# Reviewing a nanobody interface on a putative phosphoglycerate mutase

The target is a putative phosphoglycerate mutase from Micrococcales; the sequence shown may be one domain of it.

Target sequence: MSTGRRLVVLRHGETEFNAAGRWQGQFDAPLSERGHVQAAEAARMLASYSPKCVVASDLSRAADTGRAVAEAAGIPITYDARLREVNVGDWAGLTNAQIREQSGDLLERIDAGEDLRRGGTGETLDEVARRVHAAALEVAERMAPDTTTVIATHGVAGRALVAALTGIAQHTAWLGVGNLGNCHWAVVEDGSRGWRMTGWNLPV

Starting nanobody (VHH), with residues numbered sequentially along the chain: QVQLQESGGGLVQAGGSLRLSCVASGRIFTLNNVVWFRQAPGKERKFVAAINDEITIYAESVKGRFTISRDNAKNTVHLQMNSLKPEDTAVYYCHSYDLETLRSYWGKGTQVTVSS

The predicted pose of the binder on its target:
Amino acid sequence: MSTGRRLVVLRHGETEFNAAGRWQGQFDAPLSERGHVQAAEAARMLASYSPKCVVASDLSRAADTGRAVAEAAGIPITYDARLREVNVGDWAGLTNAQIREQSGDLLERIDAGEDLRRGGTGETLDEVARRVHAAALEVAERMAPDTTTVIATHGVAGRALVAALTGIAQHTAWLGVGNLGNCHWAVVEDGSRGWRMTGWNLPV
Amino acid sequence: QVQLQESGGGLVQAGGSLRLSCVASGRIFTLNNVVWFRQAPGKERKFVAAINDEITIYAESVKGRFTISRDNAKNTVHLQMNSLKPEDTAVYYCHSYDLETLRSYWGKGTQVTVSS
């Protein structure tokens, strides 16, 4: 049954690791100065969605981005560790070149769609999808009809969340749906056909 | 009140060494994930080095010259800076994220000046 609920899935602003091509995973890197500017700009744009609350990953880059939105809109924020980025294990902090030195062609195989465990001790995409989907369903269950909630999260986590919520297979989304930019967002709406992606990678 | 405090800055000739420290005061929390940044006059703040329980990470410009380490007994993170160059001149800041409050904390910075 259609409820008119709308989720805005927002990727955090830039960190210096993003600019340097370093994997972050669940390593806590703070927003750069540019990342804070991006978050403020996104917060102003997202006010037009009239959101009722923000739910954010507890990693600082996402938490600070979500707080910028919540403060600009005068709405509450809560945090959920299930919205964290993919755990990349031993790859945290490394560049692609450094990972290739350690791991051979694993990055290329992941890019091609093999759901390998990142960094030995990290997560698979399927594991990420299960936890972010559970978090999104709990958020949706608490939403009043015709309301908007902002979910502040990460690149891999955000795509996996949108795919899970809309019934797109994770492998299909990995191969066919592009990356969210820093402080770009997706829009997912619960209409007569269930949850549908009505916007992807929307810029300020 | 949680506060981070940097110390150990100063004036040094090129090729010299300094050791910076970052400590937390106020309520007790463990410095787990600490990132050092630096900011030269009129420039953007830039990443220098980071440490957590498992890894250390260095900016390319300081790799091999700087070493980050953690002293858990004193709840202190150190940045050993060797082979200093004039381009290392900056205010150095430490940052840590408190997992209990979900807040970022920054120190006020310590000046490092490297003369030629």

Structures and outcomes alike are computed, not measured: each effect reported here reflects how favorable a modeled interface looked.

## Round 1: V35P and L102Y

This round paired V35P in CDR1 with L102Y in CDR3, and the pair is predicted to weaken binding. The starting design remained the incumbent. Val35 had made only marginal contact with the target's Asp28 and Pro30, whereas Pro35 settled against Pro30. Tyr102 kept what Leu102 had: contact with target Asp58 and Tyr79, and a hydrogen bond from its own backbone to Arg67. Binder Arg103 even gained a salt bridge to target Glu71, while binder Tyr97 lost Asp28. These contacts don't account for the decline, and the two changes were not separated.

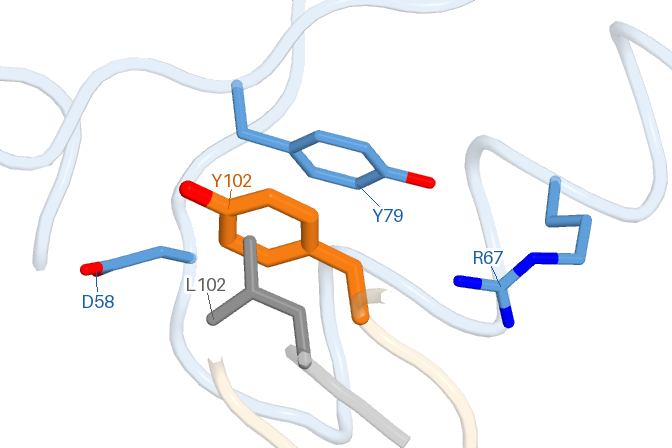
L102Y in close-up, with the old side chain in gray, the new one in orange and target residues Asp58, Arg67 and Tyr79 in blue. Each close-up shows one of several predicted models, with close polar atoms joined by dashes; the description keeps to bonds found in a majority of the models.

## Round 2: Y97H

Y97H changed a central CDR3 residue. It is predicted to bind more weakly than the incumbent, which stayed in place. Tyr97 had lain against the target's Asp28, Asp58, Leu59 and Ser60, with its side chain hydrogen-bonded to the backbone of Asp58. His97 kept that hydrogen bond and the Ser60 contact but lost the rest of the packing. Histidine's smaller ring probably covered less of this surface.

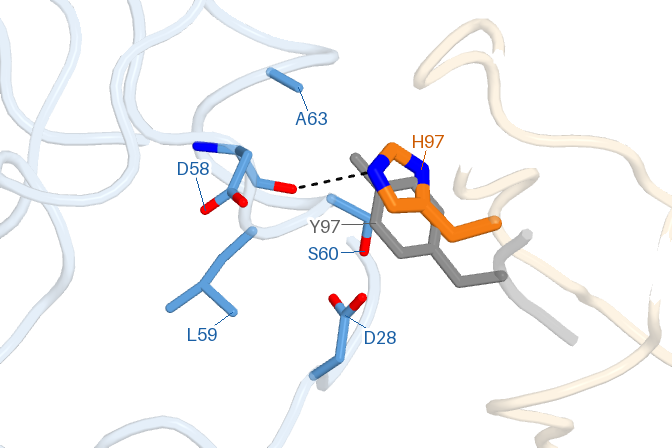
Y97H beside target residues Asp28, Asp58, Leu59, Ser60 and Ala63.

## Round 3: Y58F

In CDR2, Y58F removed a hydroxyl group, and predicted binding was essentially unchanged. The incumbent was kept. Residue 58 held the target's Arg22 through a hydrogen bond from its own backbone, and that bond was present before and after. Because the side chain was not making the contact, losing its polar group probably mattered little.

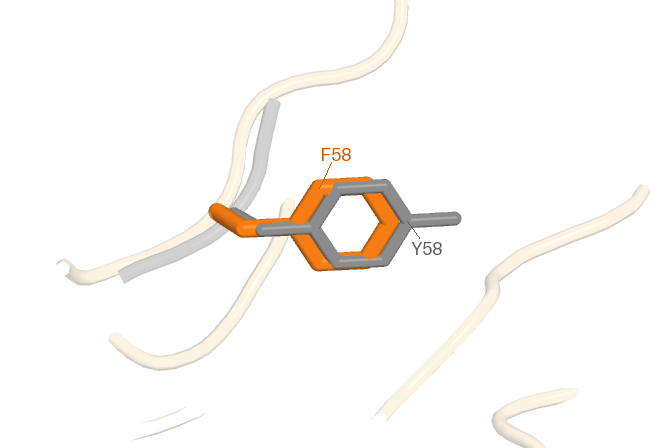
Y58F in close-up, with no target residue near enough to be drawn.

## Round 4: I57E

The substitution here was I57E, also in CDR2. It is predicted to weaken binding severely, so the incumbent stood. Ile57 had rested against the target's Phe17, Phe27 and Gly93. With Glu57, the model no longer gave a reliable placement for the binder, so no new contacts can be described. A likely reason is that a charged side chain is poorly suited to a pocket lined by two phenylalanines.

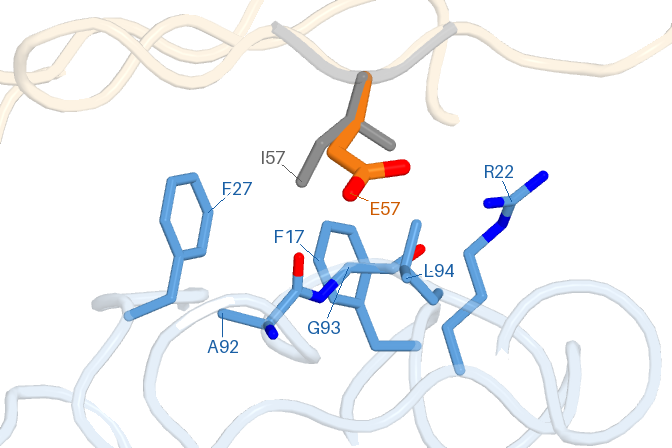
I57E laid onto the earlier design's pose, near target residues Phe17, Arg22, Phe27, Ala92, Gly93 and Leu94.

## Round 5: Y97H and R103E

Y97H returned, this time together with R103E, a charge reversal in CDR3. The combination is predicted to bind far more weakly than the incumbent, which was retained. Tyr97 had its broad contacts around Asp58, while Arg103 had no steady target contact to lose. The variant's pose was too uncertain to read. Y97H alone had cost less, so R103E may have added to the damage, but it was never tried by itself and the contacts offer no explanation.

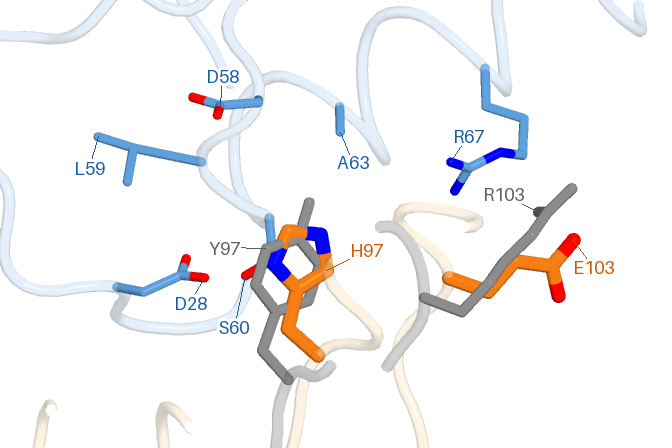
Y97H and R103E with target residues Asp28, Asp58, Leu59, Ser60, Ala63 and Arg67.

## Round 6: F29Y

F29Y added a hydroxyl group in CDR1, with no meaningful change in predicted binding. The incumbent carried on. Neither Phe29 nor Tyr29 made steady contact with the target, which probably explains the small effect. Nearby, binder Asn33 lost its contact with target Phe27, apparently without a noticeable penalty.

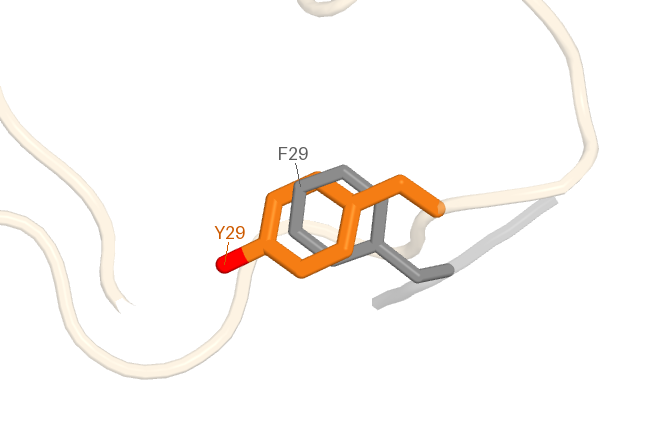
F29Y in close-up, with no target residue near enough to be drawn.

## Round 7: Y97G and S104K

Two CDR3 residues changed at once, through Y97G and S104K. Together they are predicted to weaken binding by a large margin, and the incumbent was not replaced. Tyr97 had supplied both packing and a side-chain hydrogen bond; Ser104 had only brushed target Ser60 and Asp64. No dependable pose emerged for the variant. Glycine has no side chain with which to replace Tyr97's contacts, a probable contributor, though the share due to S104K is unknown.

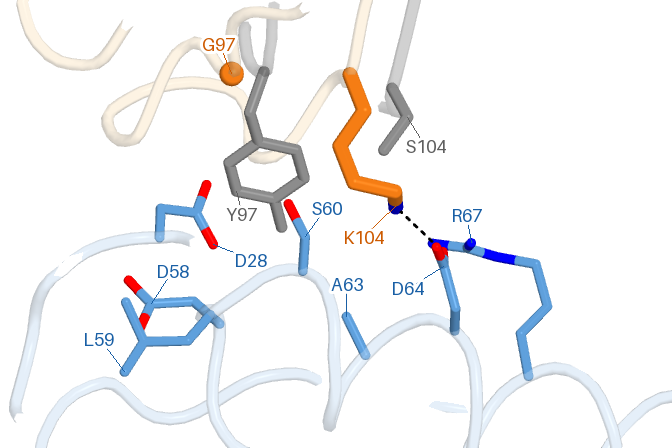
Y97G and S104K with target residues Asp28, Asp58, Leu59, Ser60, Ala63, Asp64 and Arg67.

## Round 8: N33V and R103Y

N33V in CDR1 was combined with R103Y in CDR3. The pair is predicted to bind much more weakly, leaving the incumbent in place. Asn33 had touched the target's Phe27 and Asp28, and its side chain had hydrogen-bonded to Asp28's backbone. Arg103 had no steady contact. The new pose could not be trusted. Valine's nonpolar side chain cannot make Asn33's hydrogen bond, which may be part of the reason, but R103Y was not isolated.

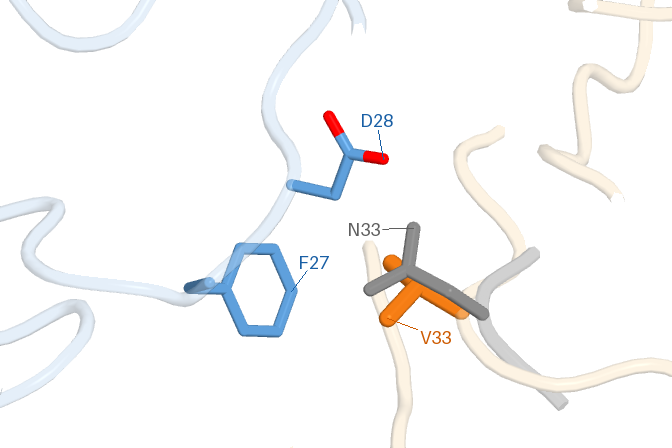
N33V beside target residues Phe27 and Asp28.

## Round 9: Y58H and Y97F

This round joined Y58H in CDR2 to Y97F in CDR3. A large loss of binding is predicted, and the incumbent held. Tyr58 had used its backbone to reach target Arg22, while Tyr97 had combined packing with its side-chain hydrogen bond to Asp58's backbone. The model found no convincing arrangement for the double variant. Phe97 keeps an aromatic ring but cannot make that hydrogen bond, a plausible contributor; the effect of Y58H remains unresolved.

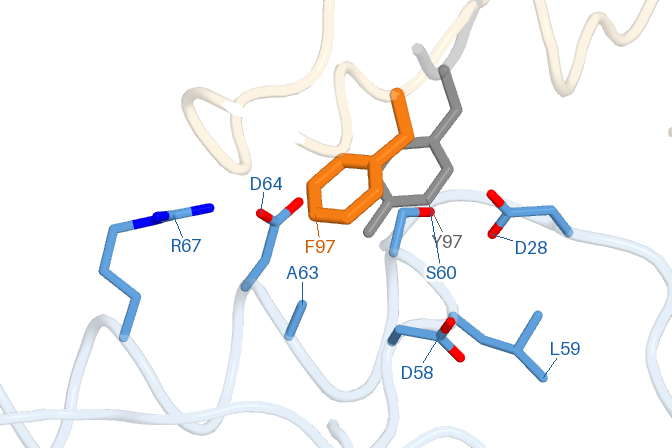
Y97F with target residues Asp28, Asp58, Leu59, Ser60, Ala63, Asp64 and Arg67.

## Round 10: A50G

A50G trimmed a small CDR2 side chain to nothing, and it is predicted to strengthen binding. The variant became the new incumbent. Ala50 had rested against target Phe27; Gly50 only grazed it. Since the recorded contact shrank, the contacts do not explain the gain.

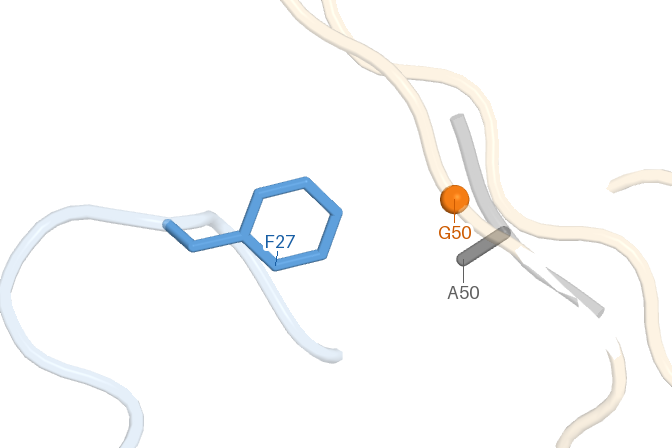
A50G beside target residue Phe27.

## Round 11: L99F

L99F placed an aromatic ring in CDR3 of the Gly50 design. The change is predicted to bind more tightly, so it was carried forward as the incumbent. Leu99 had made slight contact with the target's Asp58 and Arg84. Phe99 lay firmly against Asp28, Asp58 and Leu59, and binder Leu102 also gained contact with Asp58. The larger side chain probably filled more of this surface.

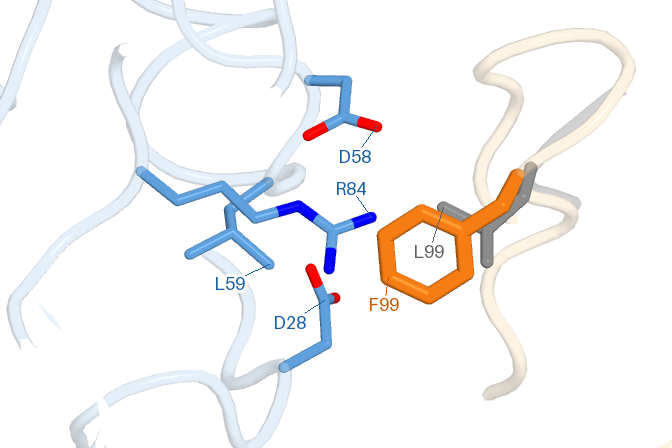
L99F with target residues Asp28, Asp58, Leu59 and Arg84.

## Round 12: F99V

The same position changed again, now through F99V. Predicted binding fell sharply, and the incumbent kept Phe99. Val99 had no steady target contact, losing Asp28, Asp58 and Leu59. Elsewhere, binder Ile55 lost Ala92 and Leu102 lost Asp58. New contacts from binder Arg103 to Arg67 and Ser104 to Asp64 did not compensate. Valine is probably too small to do Phe99's work.

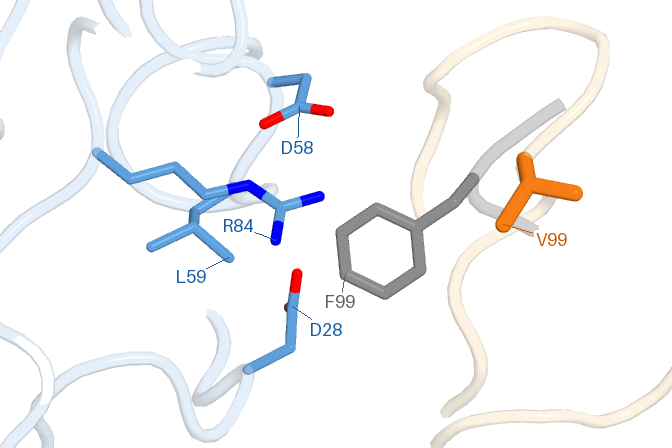
F99V with target residues Asp28, Asp58, Leu59 and Arg84.

## Round 13: Y97H and L102V

Y97H appeared once more, paired with L102V on the design carrying Gly50 and Phe99. The pair is predicted to strengthen binding, and both substitutions entered the incumbent. His97 touched target Asp28 and Ser60 and kept its side-chain hydrogen bond to Asp58's backbone, while Tyr97's packing on Asp58 and Leu59 was lost. Val102 preserved Leu102's contacts with Asp58 and Tyr79 and its backbone hydrogen bond to Arg67. Binder Phe47 gained Glu16, and Phe99 gained Arg84. Phe99's cover of Asp58 and Leu59 may have made the smaller His97 more acceptable than in round 2, but neither change was isolated here.

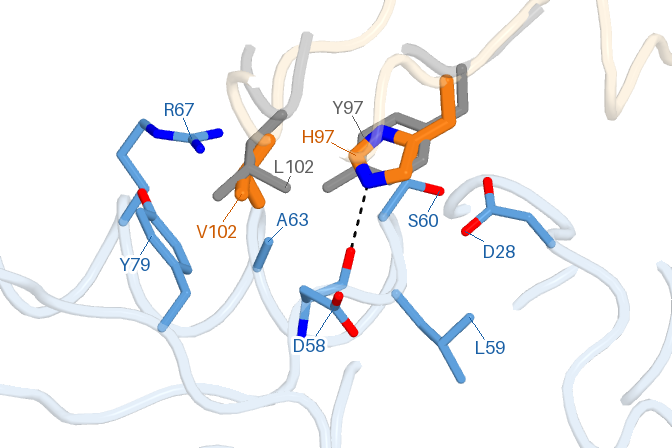
Y97H and L102V with target residues Asp28, Asp58, Leu59, Ser60, Ala63, Arg67 and Tyr79.

## Round 14: R103F

R103F replaced a charged CDR3 side chain with an aromatic one, and predicted binding stayed about level. The incumbent was left as it was. Arg103 had lain against target Arg67 despite their like charges; Phe103 made no steady contact. Binder Asn33 also lost its packing and hydrogen bond at Asp28. Relief from the like-charge pairing may have offset those losses.

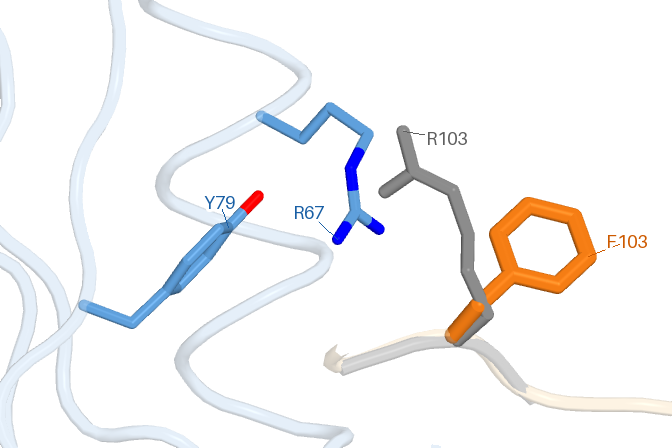
R103F beside target residues Arg67 and Tyr79.

## Round 15: N52P

N52P introduced proline into CDR2. It is predicted to weaken binding, and the incumbent was unchanged. Pro52 still met target Phe27, as Asn52 had. Its neighbors fared worse: binder Ile55 lost Phe27 and Ala92, and Ile57 lost Phe17. Those nonpolar losses probably account for the decline.

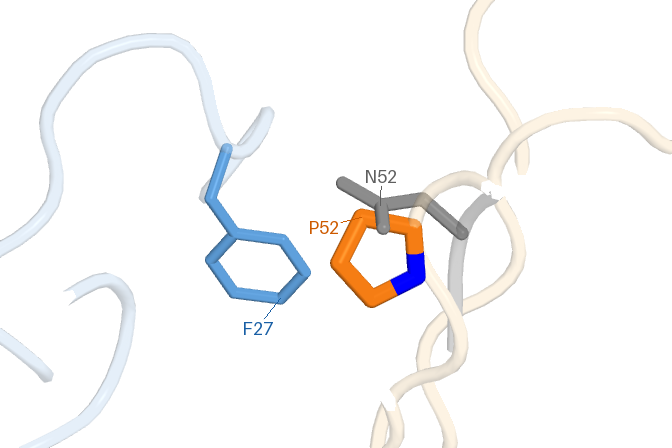
N52P beside target residue Phe27.

## The final design

The best design carried A50G, Y97H, L99F and L102V, and is predicted to bind far more tightly than the starting nanobody.

Final nanobody sequence: QVQLQESGGGLVQAGGSLRLSCVASGRIFTLNNVVWFRQAPGKERKFVAGINDEITIYAESVKGRFTISRDNAKNTVHLQMNSLKPEDTAVYYCHSHDFETVRSYWGKGTQVTVSS

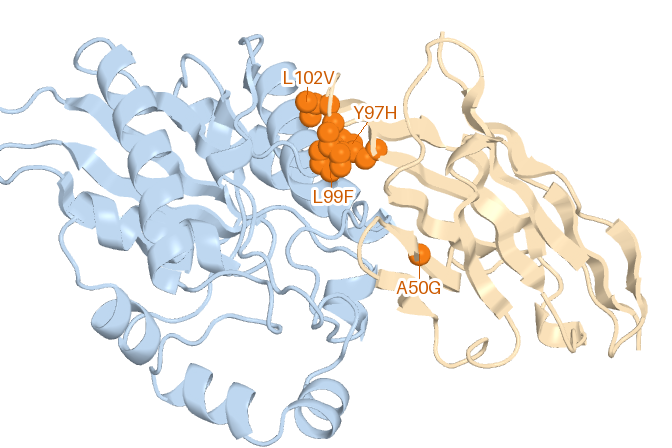
The whole final complex, with the target in pale blue, the binder in pale orange and the side chains that differ from the start as orange spheres.

## What this target wants from a binder

The predictions favor a nonpolar CDR2 surface against the target's Phe17, Phe27, Ala92 and Gly93. Ile57 should stay nonpolar, since glutamate there was severely unfavorable. Asn52 is better kept than changed to proline, and glycine is preferred to alanine at position 50, for reasons the contacts do not reveal.

In CDR3, position 99 calls for a large aromatic side chain against Asp28, Asp58 and Leu59: phenylalanine outperformed leucine and, by a wide margin, valine. Position 97 favors a ring that can also hydrogen-bond to Asp58's backbone. Tyrosine beat histidine in the starting design, yet histidine was accepted alongside Phe99 and Val102. Glycine and phenylalanine appeared there only in failed pairs, so caution is warranted. At position 102, leucine and valine both kept the contacts with Asp58, Tyr79 and Arg67; tyrosine did too, but in a weaker pair.

Asn33 looks worth keeping, with some doubt: valine appeared only in a failed pair, and losing Asn33's Asp28 contacts in round 14 brought no clear penalty. Positions 29 and 58 tolerated a swap between phenylalanine and tyrosine. Position 103 accepted phenylalanine in the later design, while glutamate and tyrosine remain unresolved because each was tested only in combination. Phe37, His95 and Trp106 meet target Pro30 in the final model, but none was varied, so their importance is still an open question.